Designing a minibinder against a NifU N-terminal domain

A cysteine on a loop is the landmark of this site, with a pair of arginines to one side, several aspartates to the other and a hydrophobic patch nearby. The target is a bacterial NIF system FeS cluster assembly NifU N-terminal domain-containing protein, and the binder is a 75-residue minibinder that meets it with two helices.

Target sequence: MYNDLITFYSKTPPNKGVLKDYTVKHYEDNSVCGDDLEVYLKIEDNKVTDFSFQGDTAIITTACASIFGENIIGMSLEEILEKDYDYIESLIGMPVSSRRRNAAVLGLLTTINAIHKYLNDGKILDFDDLIN

Starting binder: SLKEYYERQYNALQKEADAVQEKADAAELKAWAAEDNGDEKAEDFFFQKMKDFFKIIKPIRAKQRVLEVLIEAEQ

Predicted starting complex, target first:
Amino acid sequence: MYNDLITFYSKTPPNKGVLKDYTVKHYEDNSVCGDDLEVYLKIEDNKVTDFSFQGDTAIITTACASIFGENIIGMSLEEILEKDYDYIESLIGMPVSSRRRNAAVLGLLTTINAIHKYLNDGKILDFDDLIN
Amino acid sequence: SLKEYYERQYNALQKEADAVQEKADAAELKAWAAEDNGDEKAEDFFFQKMKDFFKIIKPIRAKQRVLEVLIEAEQ
């Protein structure tokens, strides 16, 4: 069963919503679980200074995206771009089964691709790039 | 007003989507419990139910996006 951290962030994600003054937004879907996600980033001085997300998301998706979003505030774009599934697992304190790993990283994937869009560097990752 | 009509339709769709989301969440929790019990057939069943509920939500959101445009145009 999900732990208390996942339960809280799935029910009361403090950073769910639209960020009006966003620098970049990006959308991804997850065909495995059927949910989708849009991420809004505010970027200042090569760092993420604000994060929000919206979507019709599974419990694990909502929690992982919300927890991830809170933990990257103030982080440089280069550091965020190095994160993968292991980082998400470290944040939530438990492993995620293989069928749920796309959901666990959807917020991370969407954020990484938003950053690539902002940098206009022609890179796009998918789930396999983030999951070992 | 026409704007108020579109807003009522939007809110009715929101209630419908929220109800389906609750069913998707319940299915997800049942799939996780089945996984913890080693019940692969039950896990597959409830995981598929969750996916089916998200499939129901998608056209509801598509209708809401159209209504958002119509509401904005009535300003």
């Amino acid at each position: 069963m999900y732990n208390d951290l996942i339960t809280f962030y799935s029910k009361t994600p403090p950073n769910k919503g639209v960020l009006k003054d966003y620098t970049v937004k990006h959308y991804e879907d997850n065909s495995v679980c059927g949910d989708d996600l849009e991420v809004y980033l505010k970027i200042e001085d090569n760092k993420v200074t604000d994060f929000s997300f919206q979507g019709d998301t599974a419990i694990i998706t909502t929690a992982c995206a919300s927890i991830f979003g809170e933990n990257i505030i103030g982080m440089s774009l280069e550091e965020i771009l190095e994160k993968d599934y292991d980082y998400i697992e470290s944040l939530i304190g438990m492993p995620v089964s293989s069928r749920r790993r796309n959901a666990a990283v959807l917020g991370l994937l969407t954020t990484i691709n938003a950053i690539h869009k902002y940098l206009n560097d022609g890179k796009i990752l998918d789930f396999d790039d983030l999951i070992n | 007003s026409l704007k108020e009509y579109y807003e009522r339709q939007y809110n009715a769709l929101q209630k419908e989507a929220d109800a389906v989301q609750e069913k998707a969440d319940a299915a997800e929790l049942k799939a996780w419990a089945a996984e913890d019990n080693g019940d692969e057939k039950a896990e597959d069943f409830f995981f598929q139910k969750m996916k089916d509920f998200f499939k129901i939500i998608k056209p509801i959101r598509a209708k809401q996006r159209v209504l958002e445009v119509l509401i904005e145009a009535e300003q």

The structures and the effect of every edit are inferred from computer predictions, not measured. Each round edits the best binder so far, called the parent.

Round 1. Does Arg61→Tyr hurt binding? Prediction: yes, badly, so the parent stays. The binder's arginine forms a salt bridge with target Asp56, whereas tyrosine only rests against target Gly55 and Asp56. Binder Lys58 also leaves target Gly34 and Asp36 for Asp29, which suggests that the rigid ring disturbs its neighbourhood.

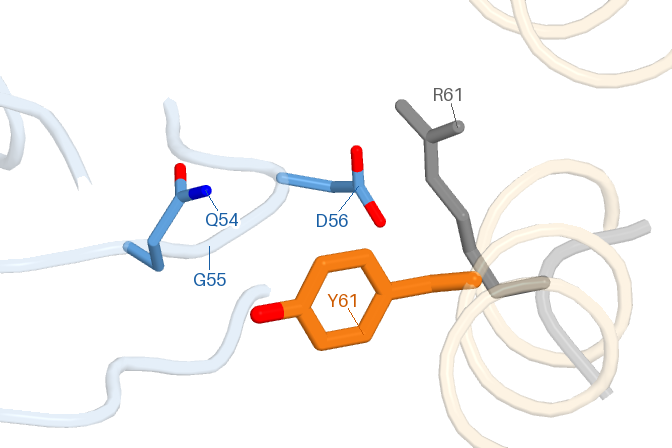
Arg61→Tyr beside target Gln54, Gly55 and Asp56, with the old side chain gray, the new one orange and target residues blue. Throughout, dashed lines are the polar contacts of just the one model drawn; the discussion ignores those that don't recur across predictions.

Round 2. Which binds more tightly, the parent or Asp25→Tyr + Phe47→Asp + Lys51→Leu + Ile57→Val? Prediction: the parent, by far. Binder Asp47 pairs with target Arg99 and Arg100 but gives up the ring's packing on target Val32 and Cys33. Binder Leu51 cannot hydrogen-bond to that loop's backbone, and Val57 falls short of target Asp56. Loosening the hold on the cysteine loop may be the cost, though no edit is isolated.

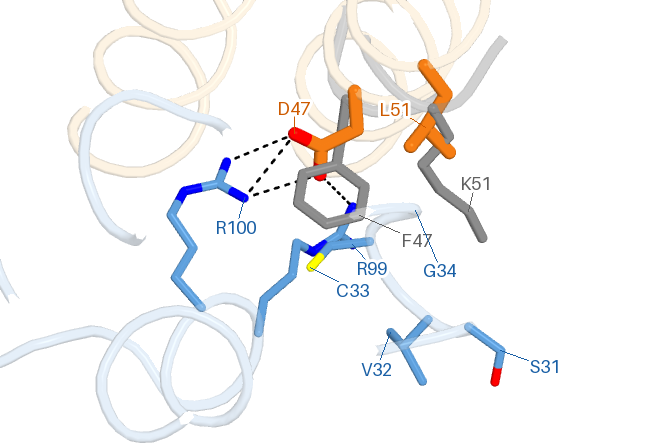
Phe47→Asp + Lys51→Leu with target Val32, Cys33, Arg99 and Arg100.

Round 3. True or false: Gln21→Lys + Lys30→Ala + Phe45→Tyr + Ala62→Lys changes binding very little. Prediction: true, and the parent stays. Lysine preserves the glutamine's hydrogen bond to the backbone of target Thr57 and adds some packing there. The other positions make no lasting contact before or after.

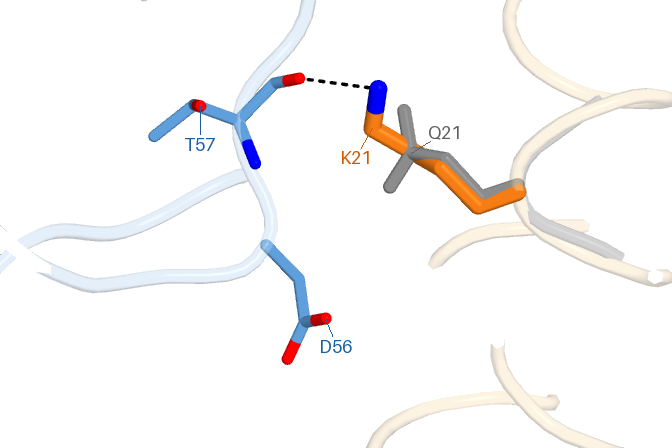
Gln21→Lys beside target Asp56 and Thr57.

Round 4. How does Trp32→Val change binding? Prediction: it boosts binding, and this variant becomes the parent. Both side chains lie against target Met1, Tyr2 and Arg100, so the contacts alone do not explain the gain. Perhaps compact valine lets the first helix settle more comfortably.

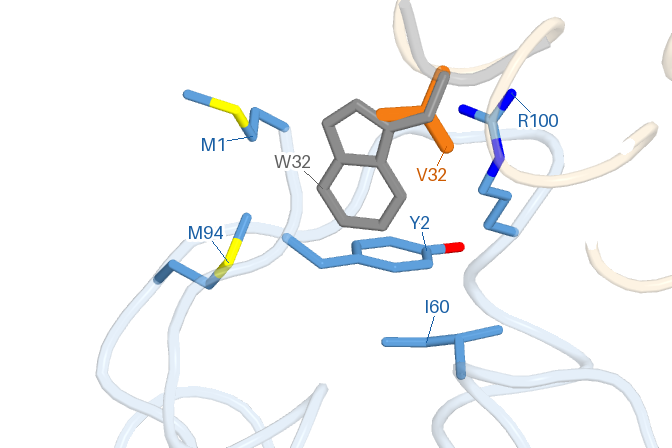
Trp32→Val among target Met1, Tyr2 and Arg100.

Round 5. Does Glu28→Pro + Ala31→Val + Met50→Pro + Ile57→Val hurt binding? Prediction: yes, severely, and the edits are dropped. The variant cannot be placed reliably on the target. In the parent, Glu28 hydrogen-bonds to target Tyr2 and the backbone of Ile59 and Ile60, while binder Met50 touches target Cys33. Proline cannot supply those hydrogen bonds and may also distort both helices.

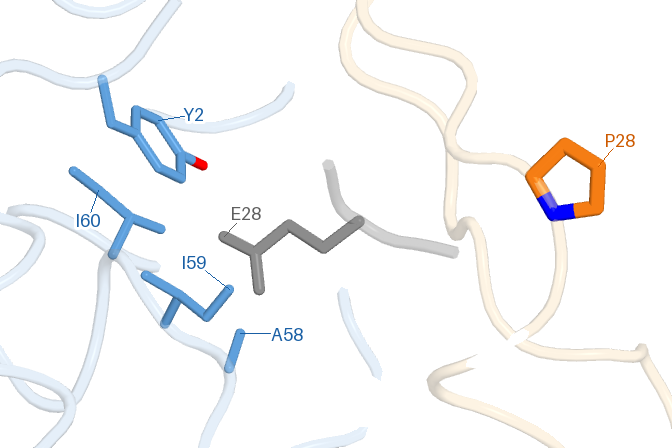
Glu28→Pro, overlaid on the parent's pose, with target Tyr2, Ala58, Ile59 and Ile60.

Round 6. Compare Asp25→Ala + Glu28→Ile + Glu35→Leu + Ile57→Gly with the parent: which binds more tightly? Prediction: the parent, by a wide margin. No dependable arrangement emerges for the variant. Nonpolar replacements cannot reproduce binder Glu28's hydrogen bonds, or binder Glu35's links to target Ser97 and Arg100, and glycine tends to loosen helices. Any of these could contribute.

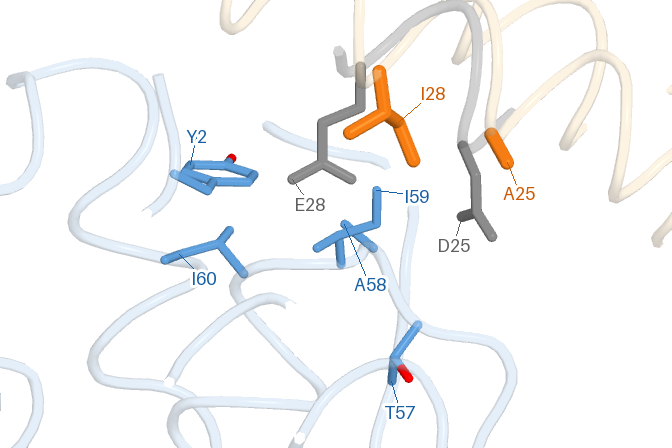
Glu28→Ile + Asp25→Ala, overlaid on the parent's pose, with target Tyr2, Ile59 and Ile60.

Round 7. True or false: Glu28→Lys + Glu35→Lys + Asp36→Thr + Phe47→Tyr makes little difference. Prediction: false; binding deteriorates sharply, and the parent stays. Where the variant sits is uncertain. Charge reversal would set binder Lys35 against target Arg100 and remove the acceptor that position 28 offers the target's backbone. Every variant lacking Glu28 so far fares badly, but always with other edits present.

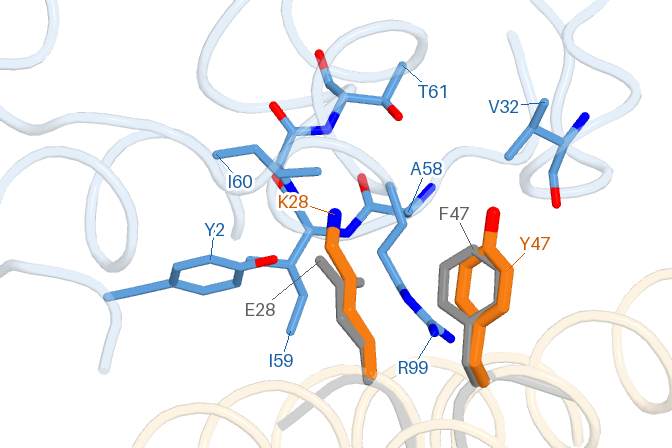
Glu28→Lys + Phe47→Tyr, overlaid on the parent's pose, with target Tyr2, Val32, Ile59 and Arg99.

Round 8. What does Gln21→Lys + Val32→Trp + Lys41→Glu + Phe47→Asp do to binding? Prediction: it erodes binding and is set aside. Binder positions 21 and 32 keep their partners, and 41 has none. Binder Asp47 again trades packing on the cysteine loop for salt bridges to the target's arginines. That trade, the returning tryptophan or both may be responsible.

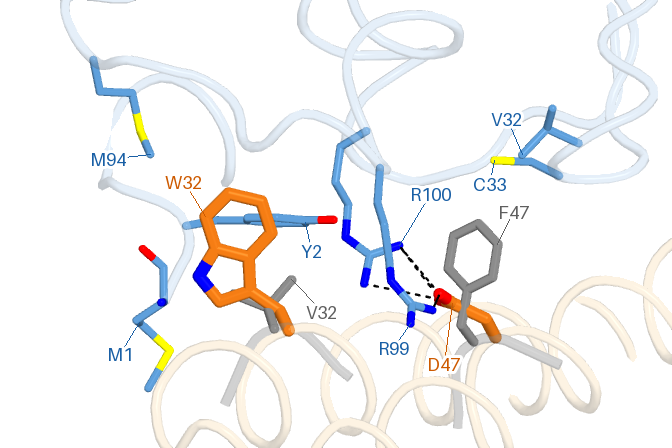
Val32→Trp + Phe47→Asp with target Met1, Tyr2, Cys33, Arg99 and Arg100.

Round 9. Does Asp36→Ile + Glu43→Asp + Asp44→Glu + Phe54→Leu hurt binding? Prediction: no, it is essentially unchanged, and the parent stays. Binder Ile36 replaces a hydrogen bond to target Met1 with packing. Position 44 loses its salt bridge to target Arg99 as binder Glu40 gains one. Leucine covers less than phenylalanine but still meets target Asp35, Thr57 and Ala58. Losses and gains may balance.

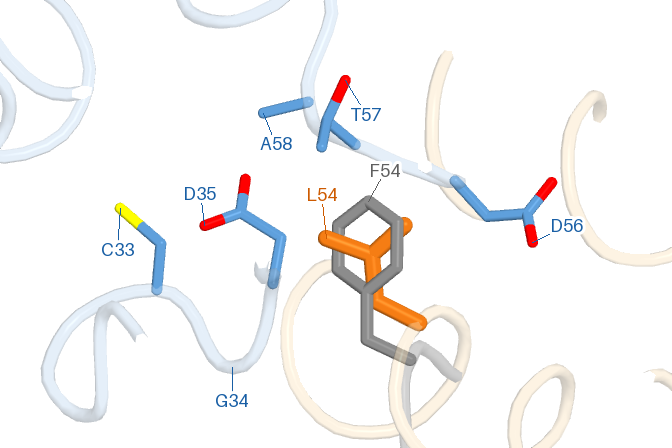
Phe54→Leu with target Gly34, Asp35, Asp56, Thr57 and Ala58.

Round 10. Which binds more tightly, Arg61→Ala or the parent? Prediction: neither; they look equivalent, so the parent remains. Alanine scarcely reaches target Asp56, and the salt bridge disappears. That bridge therefore seems dispensable, which points to the added ring as the trouble in round 1.

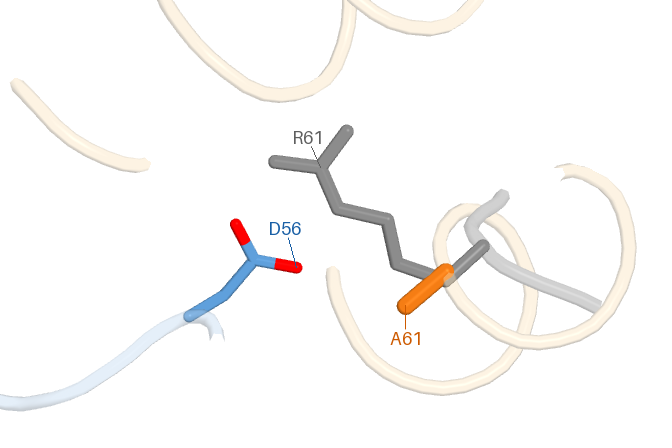
Arg61→Ala beside target Asp56.

Round 11. True or false: Asp25→Met changes binding very little. Prediction: true, and the edit is not kept. Either side chain leans on target Ile59. Methionine looks the more natural partner for isoleucine, yet this contact apparently gains nothing from its hydrophobicity.

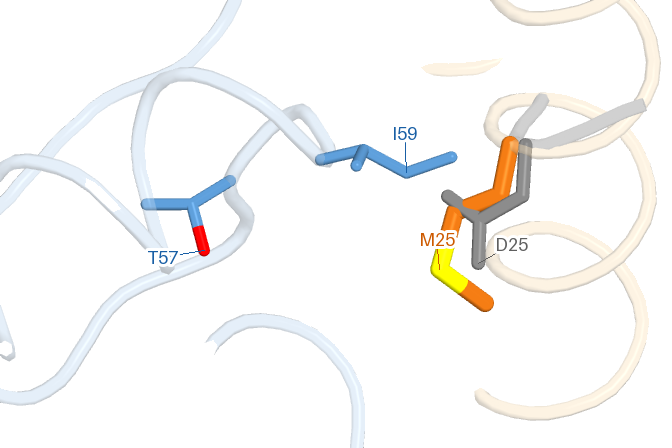
Asp25→Met beside target Thr57 and Ile59.

Round 12. How does Glu74→Leu affect binding? Prediction: it leaves binding as is, and the parent stays. Near the end of the binder's second helix, neither side chain has a stable target partner, so there is presumably little to gain or lose.

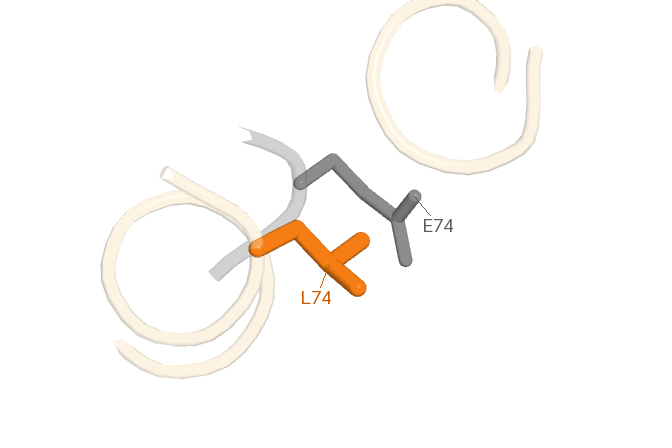
Glu74→Leu, with no target residue near enough to draw.

Round 13. Does Glu43→Asp hurt binding? Prediction: no, binding is about the same, and the parent stays. The shorter acid stops packing against target Arg99 but keeps its salt bridges to Arg99 and Arg100. Either length seems able to deliver the charge.

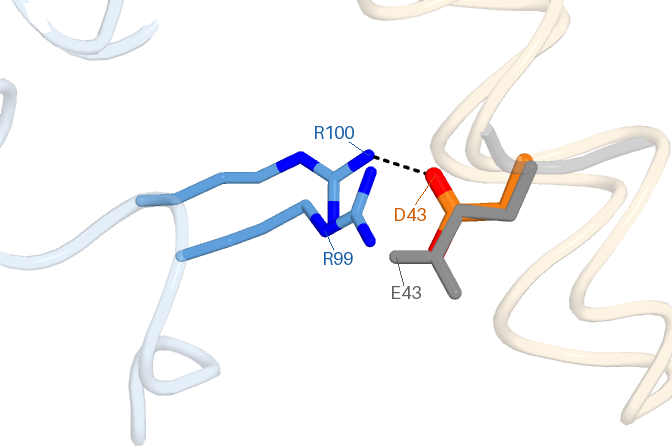
Glu43→Asp with target Arg99 and Arg100.

Round 14. Compare Val32→Trp + Lys41→Ala + Glu43→Asp + Val66→Pro with the parent: which binds more tightly? Prediction: the parent does. Tryptophan reaches further, to target Ile6 and Ile60, while binder Glu28 loses hold of target Tyr2, possibly through crowding. Binder Asp43 keeps its salt bridges. Positions 41 and 66 lie outside the interface, though proline could bend the second helix.

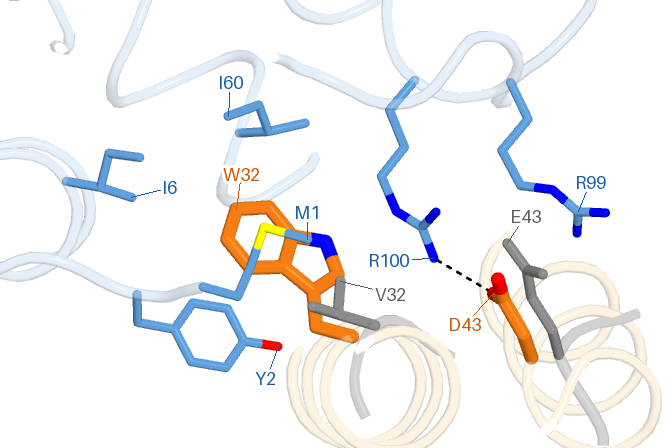
Val32→Trp + Glu43→Asp with target Tyr2, Ile6, Ile60, Arg99 and Arg100.

Round 15. True or false: Gln14→Glu + Ala31→Ser + Glu40→Lys + Glu43→Asp makes little difference. Prediction: false; binding improves, and all four edits pass into the new parent. Binder Ser31 hydrogen-bonds to target Arg100, which alanine only grazes, and Asp43 still pairs with both target arginines. Binder Glu14 has no steady partner, while Lys40 brings a like charge near target Arg99. The new hydrogen bond is a plausible contributor, but it is not tested alone.

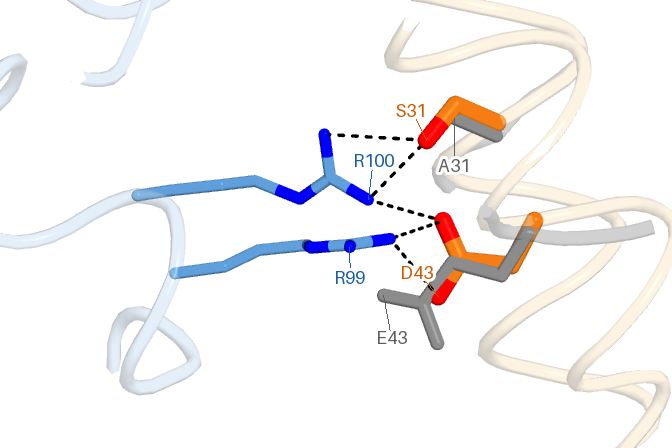
Glu43→Asp + Ala31→Ser with target Arg99 and Arg100.

Round 16. What does Val32→Trp alone do to binding? Prediction: it erodes binding, so valine stays. Tryptophan keeps target Met1, Tyr2 and Arg100 as partners and adds Ile60 and Met94. As in round 4, the smaller residue is favored: touching more of the target need not mean fitting it better.

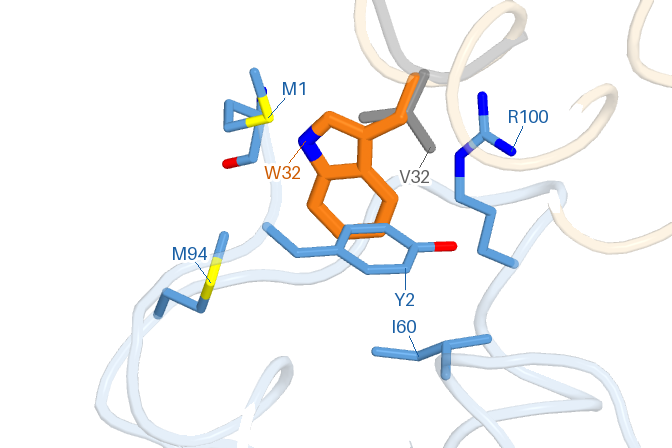
Val32→Trp among target Met1, Tyr2, Ile60, Met94 and Arg100.

Round 17. Does Arg61→Phe hurt binding? Prediction: yes, and arginine stays. The ring leaves target Asp56 for Gln54 and Gly55, and binder Lys58 again loses its hydrogen bond to target Gly34 and its salt bridge to target Asp36. Both aromatic replacements have this side effect and alanine does not, making it a likely cause.

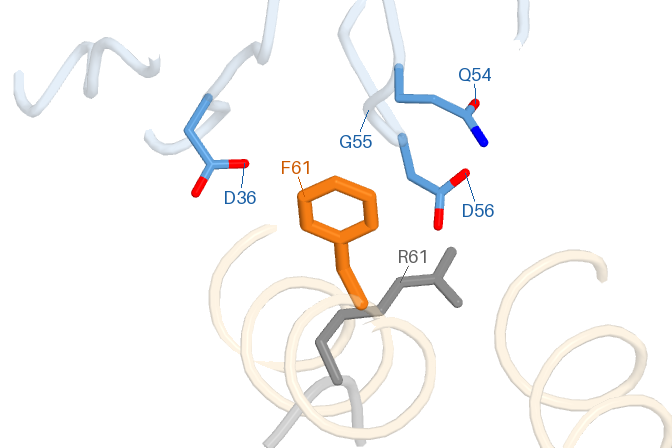
Arg61→Phe with target Asp36, Gln54, Gly55 and Asp56.

Round 18. Which binds more tightly, the parent or Gln21→Lys + Ser31→Ala + Val32→Trp + Lys55→Gln? Prediction: the parent. Binder Lys21 keeps the bond to target Thr57, and Gln55 merely brushes target Gly34. Target Arg100 loses both the serine's hydrogen bond and its packing with binder position 32. Tryptophan alone is already unfavorable, so the serine's share remains unknown.

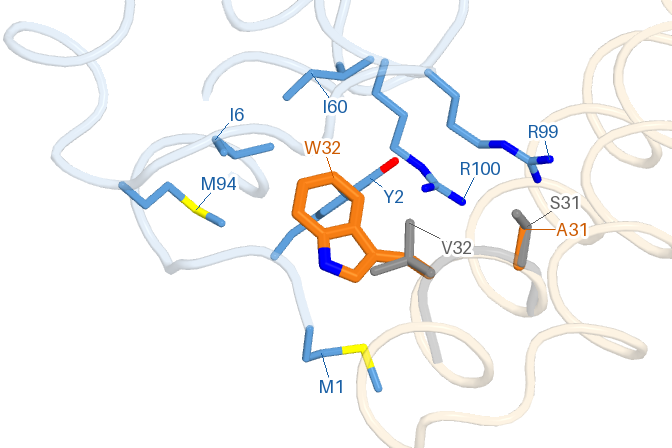
Val32→Trp + Ser31→Ala with target Met1, Tyr2, Ile60, Met94 and Arg100.

The best design is the parent from round 15, carrying Gln14→Glu + Ala31→Ser + Trp32→Val + Glu40→Lys + Glu43→Asp. It is predicted to bind far better than the start, and its interface is modelled with confidence.

Final binder: SLKEYYERQYNALEKEADAVQEKADAAELKSVAAEDNGDKKADDFFFQKMKDFFKIIKPIRAKQRVLEVLIEAEQ

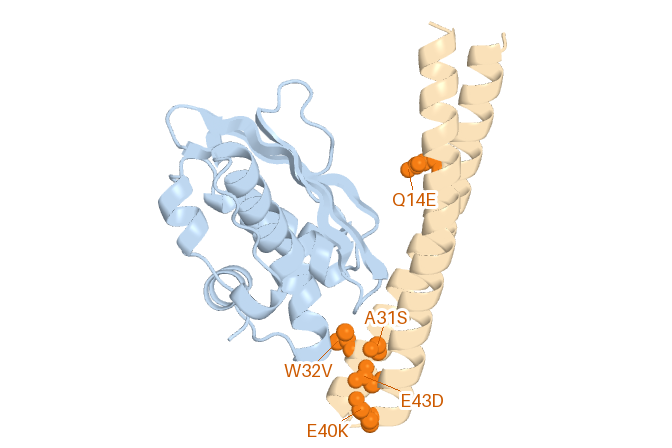
The final complex, with the target pale blue, the binder pale orange and side chains that differ from the start as orange spheres.

What, then, does this target want? On the binder's first helix, the clearest predicted preference is for compact valine over tryptophan at position 32, against target Met1, Tyr2 and Arg100. The favored design also has Glu28 bonding to the backbone of target Ile59 and Ile60, with binder Ser31 and Glu35 engaging target Arg100, although the evidence for these comes from combined edits.

On the second helix, the predictions favor keeping Phe47, Met50 and Lys51 against the target's cysteine loop, again on combined evidence, and binder Lys58 paired with target Asp36. Either acid at binder position 43 serves the target's arginines, while methionine at 25 and alanine at 61 are tolerated, as is leucine at 54 alongside other edits.

The predictions argue against tryptophan at binder position 32 and aromatic rings at 61. Less directly, they discourage prolines within the helices, removing the acids at 28 and 35, and giving up the ring at 47 for extra salt bridges.